A tyrosine lies amid the strands of this binding site, on a surface it shares with other aromatic rings and several charged side chains. The target is an invasion associated locus B family protein from Alphaproteobacteria, and the binder is a 64-residue helical minibinder. All structures and binding outcomes here are computed predictions, with nothing measured at the bench.

The target sequence: MNHSLEPNGAFPYLGTMKTRSLFFTALAITLFVSPLAHAKDDFVGTFGKWHVQTYVEGRSKVCLMWSQPEKSKGKYKRRGDIYAYVTQRPAKKRLNEISISIGYKFKKGSALSVSIGKSKHTMFTDGDTAWNRKPLDDAKMVKAMRAGAKMTVRGTSSRGTKTTDEFSLKGFTKAYAAMNQKCGIGKKKKKS

The starting binder: MSFFEFFLKLLKKAKNKAVFKFIKQNYERYYREKYRENGGNGDFEKRYQAFKAYFEKVYKEKFE

Computed backbone of the complex, before any changes:
């Protein structure tokens, strides 16, 4: 029988319900289950208070570093975990993307205020996460974090509770360098 | 493999709460972008809540 292995898409019906880009999704997952993904795509190291992790997303390597606050203020009974992230997705040219997971739902329309020494930044909020609007804002904030000792974030929850969380930046620059090495960033810093 | 199954497998491989939450927030951002690209419809919220509930179940199985 020439019951074709042609792609009537036996497997996930990629063409049936989600013809669009799900092809990438399926391919990526297949690649992930292949060989030594666990050993290579996981934990890189801890540098002071910052942790470095990699993983593969589709066919693209993603590198991130993350930390939790050392001090947290605000009268909250049930607050989720609080994280700061810096992410590199070099294949997508998305570099230095900062996000803060605040552990509650932000008040609609509110901003997260960030202080690093005398440097001030304002991040927009969506759900329980804060982001910068433009890549230049991310880059400016990373520069401040590399030069600073602490990062203080202040937010307002959907219930009106105000919080202050303090992150140590100890080890940030070493974590950032390690993360960038794993994603091939900065290796083009030879003389132009 | 569906978009949901892709992220679910990534979430199941996450070795700590920080990476889990990071992958979950990427899913939510991606889903919200797709919702807007498709003109928004009522099924977005229902599907999102169902996925969120299932991700919370996976979280509890891994970390509790």
């Amino acid at each position: 029988m020439n019951h074709s292995l042609e792609p009537n898409g036996a497997f996930p019906y990629l063409g049936t319900m989600k013809t669009r880009s799900l092809f990438f999704t399926a391919l990526a997952i297949t690649l992930f289950v292949s060989p030594l993904a666990h050993a290579k795509d996981d934990f890189v190291g801890t540098f002071g208070k910052w942790h470095v992790q990699t993983y593969v997303e589709g066919r693209s390597k993603v590198c991130l570093m993350w930390s939790q606050p050392e001090k947290s203020k605000g009268k909250y009974k049930r607050r989720g975990d609080i994280y700061a992230y810096v992410t590199q997705r070099p294949a997508k040219k998305r570099l230095n993307e900062i996000s803060i997971s605040i552990g509650y739902k932000f008040k609609k329309g509110s901003a997260l205020s960030v202080s690093i020494g005398k440097s001030k930044h304002t991040m927009f909020t969506d759900g329980d996460t804060a982001w910068n609007r433009k890549p230049l804002d991310d880059a400016k904030m990373v520069k401040a974090m590399r030069a600073g000792a602490k990062m203080t974030v202040r937010g307002t929850s959907s219930r009106g509770t105000k919080t202050t969380d303090e992150f140590s930046l100890k080890g940030f620059t070493k974590a950032y360098a390690a993360m960038n090495q794993k994603c091939g960033i900065g290796k083009k810093k030879k003389k132009s | 493999m569906s978009f949901f199954e892709f992220f679910l497998k990534l979430l199941k491989k996450a070795k700590n709460k920080a990476v889990f939450k990071f992958i979950k927030q990427n899913y939510e951002r991606y889903y919200r972008e797709k919702y807007r690209e498709n003109g928004g419809n009522g099924d977005f919220e229902k599907r999102y809540q169902a996925f969120k509930a299932y991700f919370e179940k996976v979280y509890k199985e891994k970390f509790e």

That tyrosine is target Y85, and the binder's second helix lies across it, meeting it with A18, F22 and Q25. The first helix rests on target Y55, E57 and G58. Every mutation is in the binder, and each candidate is built from and compared with the reference, the best design so far.

The first candidate changes S to Q at position 2, E to L at position 5 and K to L at position 13, none in steady contact with the target. In silico, these mutations should lower affinity. L13 meets target A39, but the binder shifts and F22 loses its backbone hydrogen bond to target Y85, which may outweigh the gain.

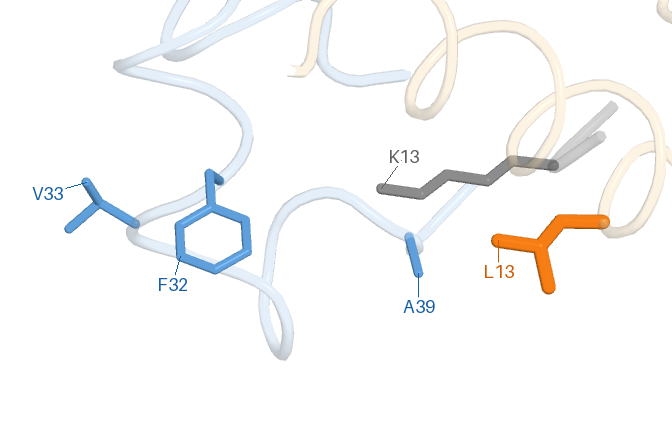
K to L at position 13 with target F32, V33 and A39, the old side chain in gray, the new in orange and the target in blue. Throughout, dashed lines are the polar contacts of just the one model drawn; the text counts only contacts that most of the models share.

Next come F to A at position 22, E to M at position 28, R to L at position 32 and Y to S at position 54. F22 lies against target Y55, L64, Y85 and T87, E28 sits near target D128, R32 pairs with target D126, and Y54 has no steady contact. The predicted direction for binding is sharply downward. The binder shifts, A22 reaches only target Y85, and the salt bridge disappears, so lost packing and lost charge pairing may both contribute.

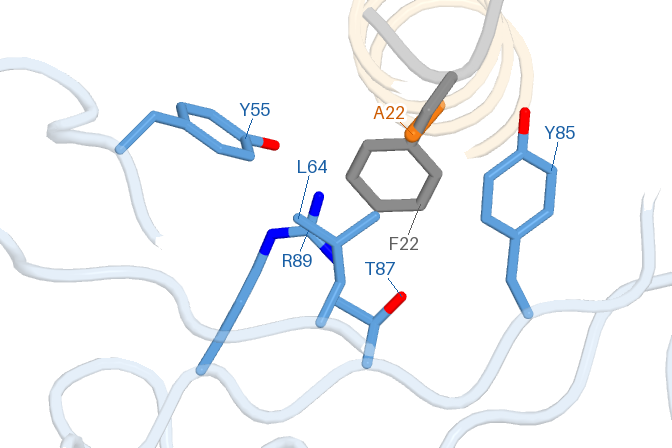
F to A at position 22, with target Y55, L64, Y85 and T87.

Y to E at position 30 replaces a second-helix residue with no steady partner. The thing to know about this mutation is that it strengthens the predicted interaction, so it joins the reference. E30 finds no partner either, while K21 trades a hydrogen bond to the backbone of target D81 for a salt bridge with target D128. The benefit may be indirect.

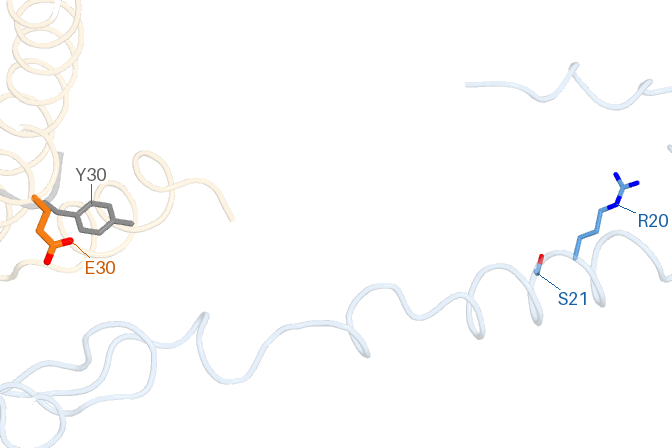
Y to E at position 30, with target R20 and S21.

R to L at position 32, now alone, replaces the arginine paired with target D126. According to the prediction, this variant binds worse than the reference. L32 makes no lasting contact and K21 leaves target D128. Leucine cannot complement an aspartate's charge, the likely reason.

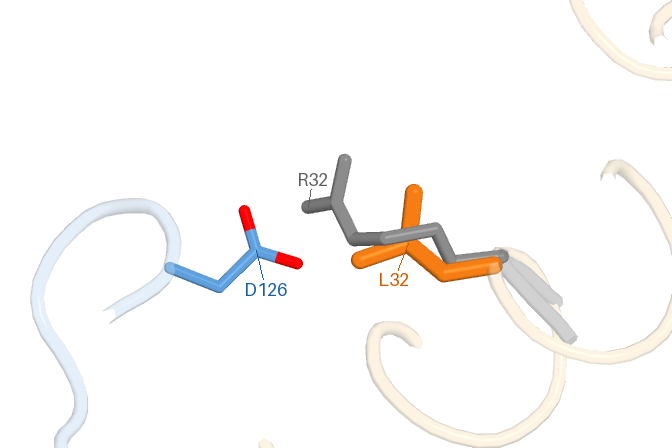
R to L at position 32, with target D126 and the old binder laid onto the new pose.

Another candidate combines K to R at position 13, K to F at position 15 and R to Q at position 32. K13 has no steady contact, the loop residue K15 grazes target K40, D42 and Q53, and R32 pairs with target D126. Computed binding, given these mutations, drops steeply. The binder cannot be placed reliably, so the missing charge at position 32 is only a suspect.

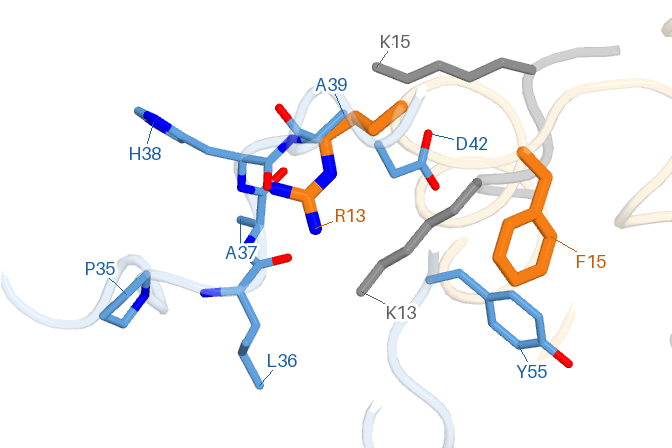
K to F at position 15 and K to R at position 13, laid onto the earlier pose, with target A39, D42 and Y55.

Consider F to Q at position 6, A to G at position 18 and Y to L at position 59. F6 rests on target E57 and G58, A18 nestles against target W66 and Y83, and Y59 brushes target D81. With these installed, the binder is expected to prove far inferior. G18 makes backbone hydrogen bonds but no longer packs against the rings, and the shifted binder loses K21's packing on target Y83. Alanine's methyl group may matter both for filling space and for steadying the helix.

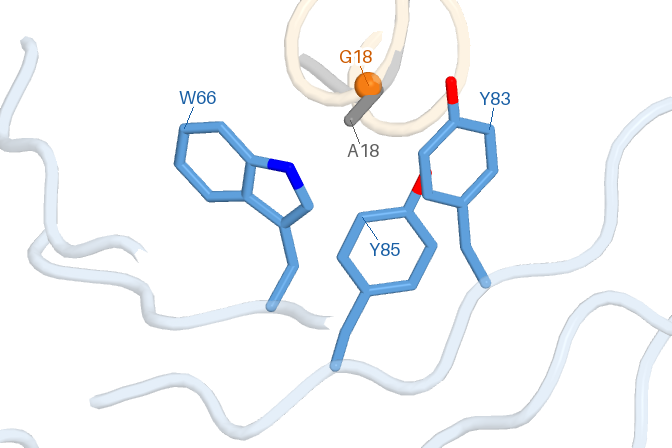
A to G at position 18, with target W66, Y83 and Y85.

K to S at position 17 alters a second-helix residue that only skims target D81 and Y83. In silico, it should lower affinity. S17 gains a hydrogen bond to target Y83, but K21 loses its contacts with target S101 and D128. One new bond apparently does not repay the disturbance a helical turn away.

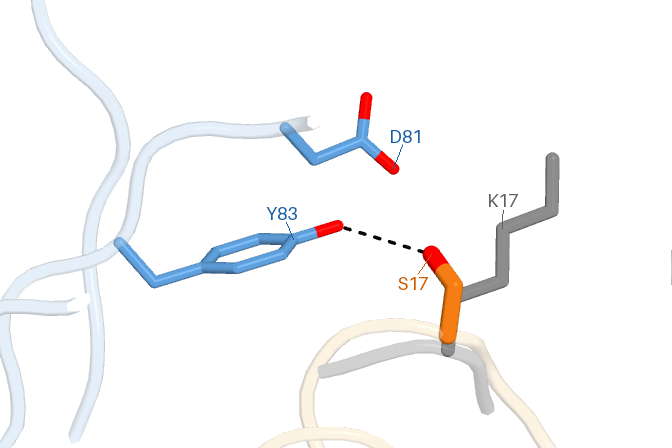
K to S at position 17, with target D81 and Y83.

The next candidate carries F to H at position 6, L to W at position 10, A to F at position 18 and E to R at position 28. F6 and L10 together cover target Y55, E57 and G58, A18 meets target W66 and Y83, and E28 lies near target D128. In summary, modelled binding heads steeply downward. R28 pairs with target D126 and F18 still meets both rings, but the binder moves, H6 has no steady contact and F22 loses its hydrogen bond to target Y85. The added bulk may unseat the helices.

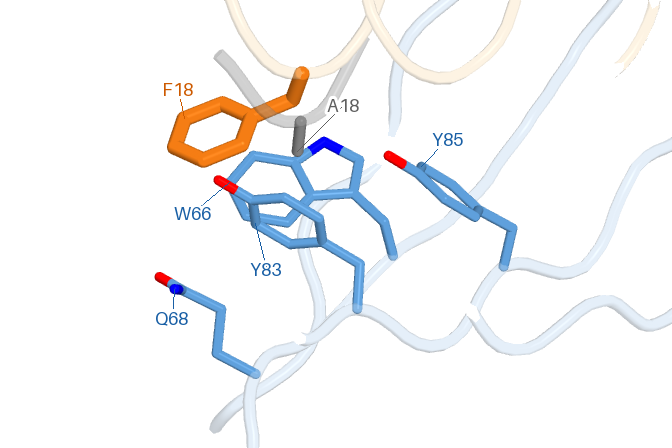
A to F at position 18, with target W66, Q68, Y83 and Y85.

R to V at position 29 replaces an arginine that pairs with target E97 and lies on target W131, though near the like charge of target R94. The thing to know is that it weakens the predicted interaction. V29 holds no contact, the binder shifts and Q25 leaves target Y85. Arginine's reach and charge seem worth the nearby repulsion.

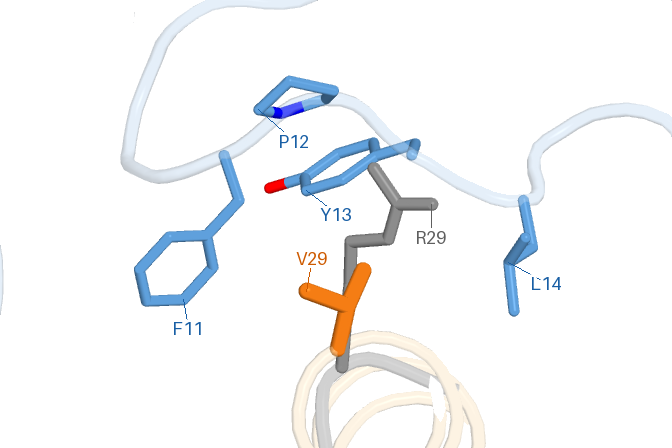
R to V at position 29, with target F11, P12, Y13 and L14 and the old binder laid onto the new pose.

Now take F to T at position 6, F to L at position 20, N to L at position 26 and F to Y at position 55. F6 rests on target E57 and G58, N26 grazes target Y55, R89 and W131, and the other two lack steady contacts. According to the prediction, this variant binds better than the reference, and all four mutations carry forward. T6 only brushes target G58, but L26 packs against target R89, which also gains a salt bridge to binder E30. Leucine plausibly suits the hydrocarbon stem of arginine, though its share is not isolated.

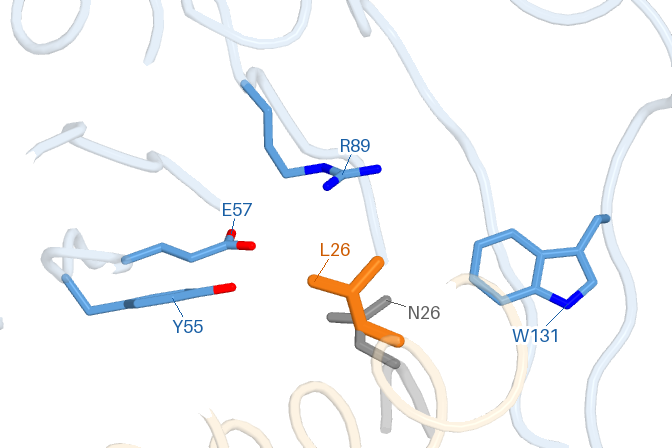
N to L at position 26, with target Y55, E57, R89 and W131.

T to V at position 6 and F to S at position 7 arrive with A to R at position 18 and V to L at position 19. On the target, T6 brushes G58, F7 meets E57, A18 meets W66 and Y83, and V19 meets Q53. Predicted binding, given these changes, falls a long way. No dependable arrangement emerges, but arginine may be too large for the space alanine occupies.

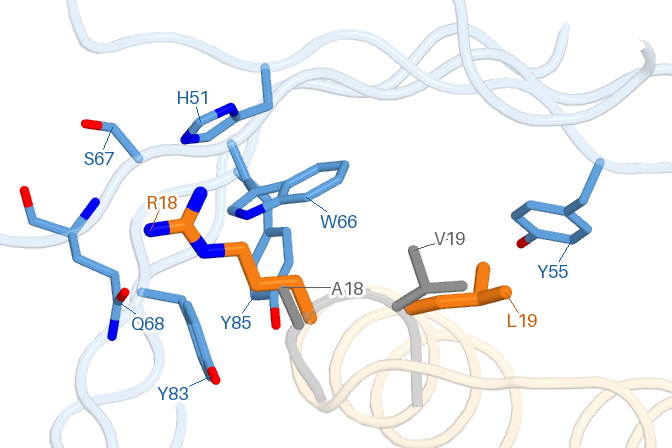
A to R at position 18 and V to L at position 19, laid onto the earlier pose, with target Y55, W66, Y83 and Y85.

The following candidate has N to H at position 16, K to L at position 21, E to F at position 30 and E to D at position 33. N16 hydrogen-bonds to target Q53, K21 engages target Y83, S101 and D128, E30 pairs with target R89 and R94, and E33 with target R94. With these in place, the binder is predicted to be much inferior. Its placement is uncertain, perhaps because so many polar pairings are disturbed together.

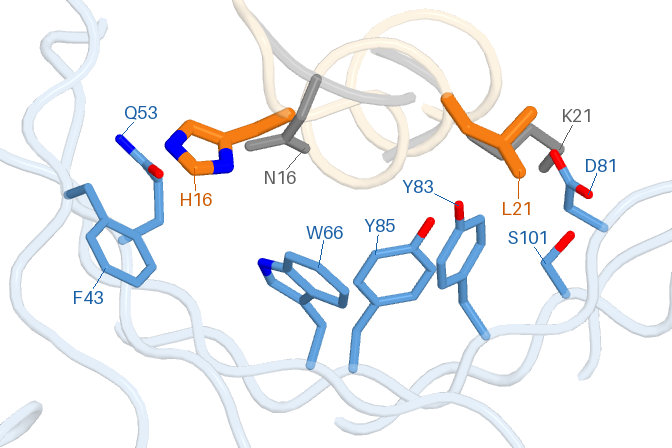
K to L at position 21 and N to H at position 16, with target Q53, Y83 and S101.

K to F at position 17, Q to K at position 25 and R to Y at position 32 all fall on the second helix. K17 skims target D81 and Y83, Q25 lies against target Y85, T129 and W131 while hydrogen-bonding to target S99, and R32 pairs with target D126. In silico, the trio should greatly lower affinity. There is no trustworthy pose to inspect, although a charge among the rings and a lost salt bridge are plausible costs.

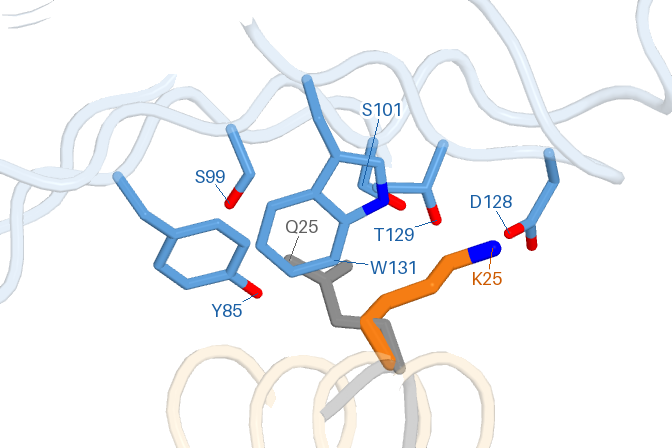
Q to K at position 25, laid onto the earlier pose, with target Y85, S99, T129 and W131.

Then come F to L at position 22, Q to I at position 25 and E to M at position 28. F22 covers target Y55, L64, Y85 and T87, Q25 touches target Y85, S99, T129 and W131, and E28 sits near target D128. The predicted direction for binding is upward, and this becomes the reference. L22 keeps target L64 and Y85, and I25 keeps glutamine's packing, though both positions lose a hydrogen bond. The binder resettles, bringing I23 onto target Y55, L26 onto target W131 and Y27 into a hydrogen bond with target E57. M28 has no steady partner but removes a repulsion, so broader packing and charge relief could both help.

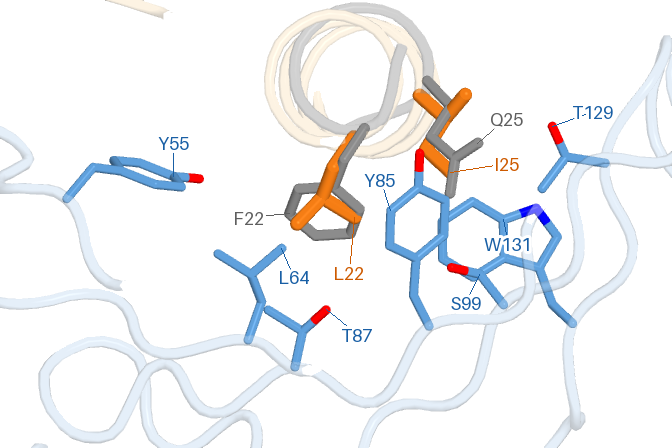
F to L at position 22 and Q to I at position 25, with target L64, Y85, T129 and W131.

L to A at position 10, A to L at position 18 and L to K at position 22 change three packing residues. L10 meets target Y55 and E57, A18 target W66 and Y83, and L22 target L64 and Y85. The thing to know is that this set greatly weakens the modelled interaction. The binder has no convincing placement, possibly because lysine puts a charge on a nonpolar patch while leucine crowds position 18.

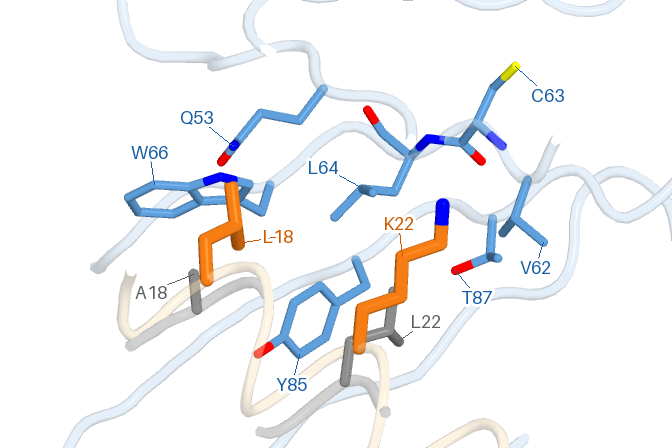
L to K at position 22 and A to L at position 18, laid onto the earlier pose, with target L64, W66 and Y85.

Another candidate joins T to F at position 6, L to Q at position 8, L to F at position 22 and E to A at position 30. T6 grazes target E57, L8 has no steady contact, L22 meets target L64 and Y85, and E30 now pairs with target R89 and K92. According to the prediction, it binds far worse than the reference. Both phenylalanines regain their old contacts, but A30 forms no salt bridges, and the shift takes I23 off target Y55 and L26 off target W131. Those losses probably outweigh the restored rings.

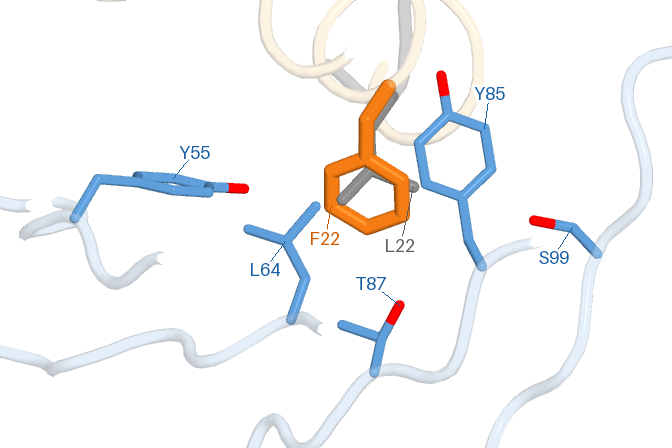
L to F at position 22, with target Y55, L64, Y85 and T87.

Next are I to V at position 25, R to K at position 32 and E to R at position 33. I25 lies on target Y85, T129 and W131, R32 pairs with target D126, and E33 with target R94. Computed binding, given these mutations, drops. K32 keeps the salt bridge, but V25 no longer reaches target Y85, and R33, though paired with target E97, faces the positive target R89 and R94. Shorter reach and repulsion are likely contributors, and the shift also costs I23, L26 and Y27 contacts.

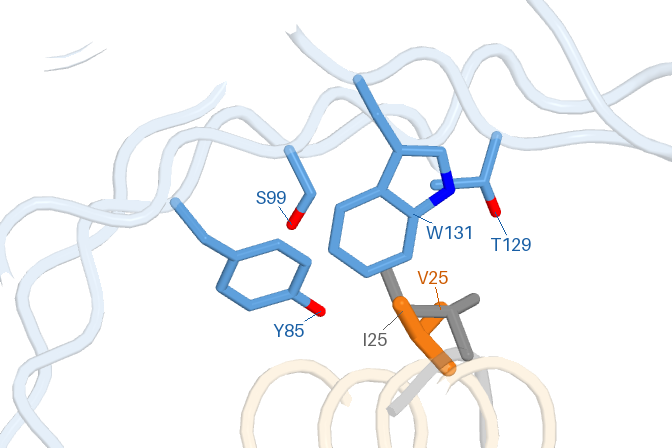
I to V at position 25, with target Y85, S99, T129 and W131.

R to L at position 32 is also tried alone on this reference, where R32 still pairs with target D126. With it installed, the binder is expected to prove far inferior. L32 merely grazes the aspartate, the binder shifts, and E30 loses its salt bridge to target R89. The arginine's pairing probably helps hold the whole helix in place.

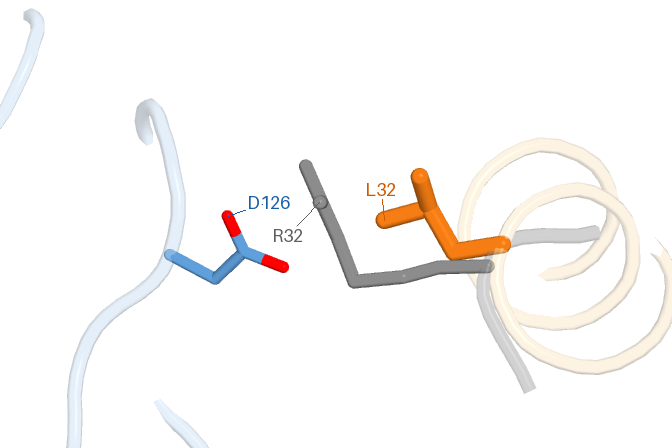
R to L at position 32, with target D126.

The best design overall is the reference that acquired L22, I25 and M28, on top of E30 and then T6, L20, L26 and Y55. It is predicted to bind far better than the starting binder, with a confidently modelled interface.

Its sequence: MSFFETFLKLLKKAKNKAVLKLIKILYMREYREKYRENGGNGDFEKRYQAFKAYYEKVYKEKFE

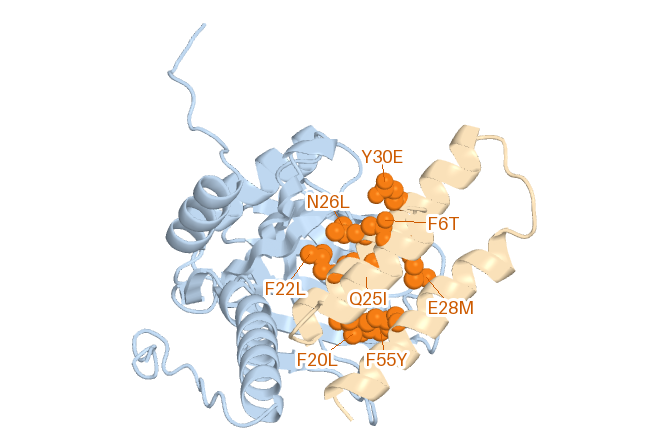
The whole final complex, target in pale blue and binder in pale orange, with side chains that differ from the start as orange spheres.

For this target, the predictions favor a helix with a nonpolar middle and well-matched charges around it. Binder position 18 appears to want alanine against target W66 and Y83, although every alternative comes with other mutations. Leucine or isoleucine at positions 22, 23, 25 and 26 spreads packing over target Y55, L64, Y85 and W131, supported by L10 from the first helix. N16 and Y27 add hydrogen bonds to target Q53 and E57.

Among the charges, the clearest case is a positive side chain at position 32 for target D126. The predictions also favor a long arginine at position 29, finally lying on target F124 and W131, lysines at positions 17 and 21, the latter paired with target D128, and glutamates at positions 30 and 33 facing target R89, K92 and R94. They argue against leucine at position 32, valine at 29 and serine at 17. Less certainly, since the evidence comes from combined mutations, they disfavor glycine or bulk at position 18, lysine at 22 or 25, and removing or reversing the negative charge at 30 or 33.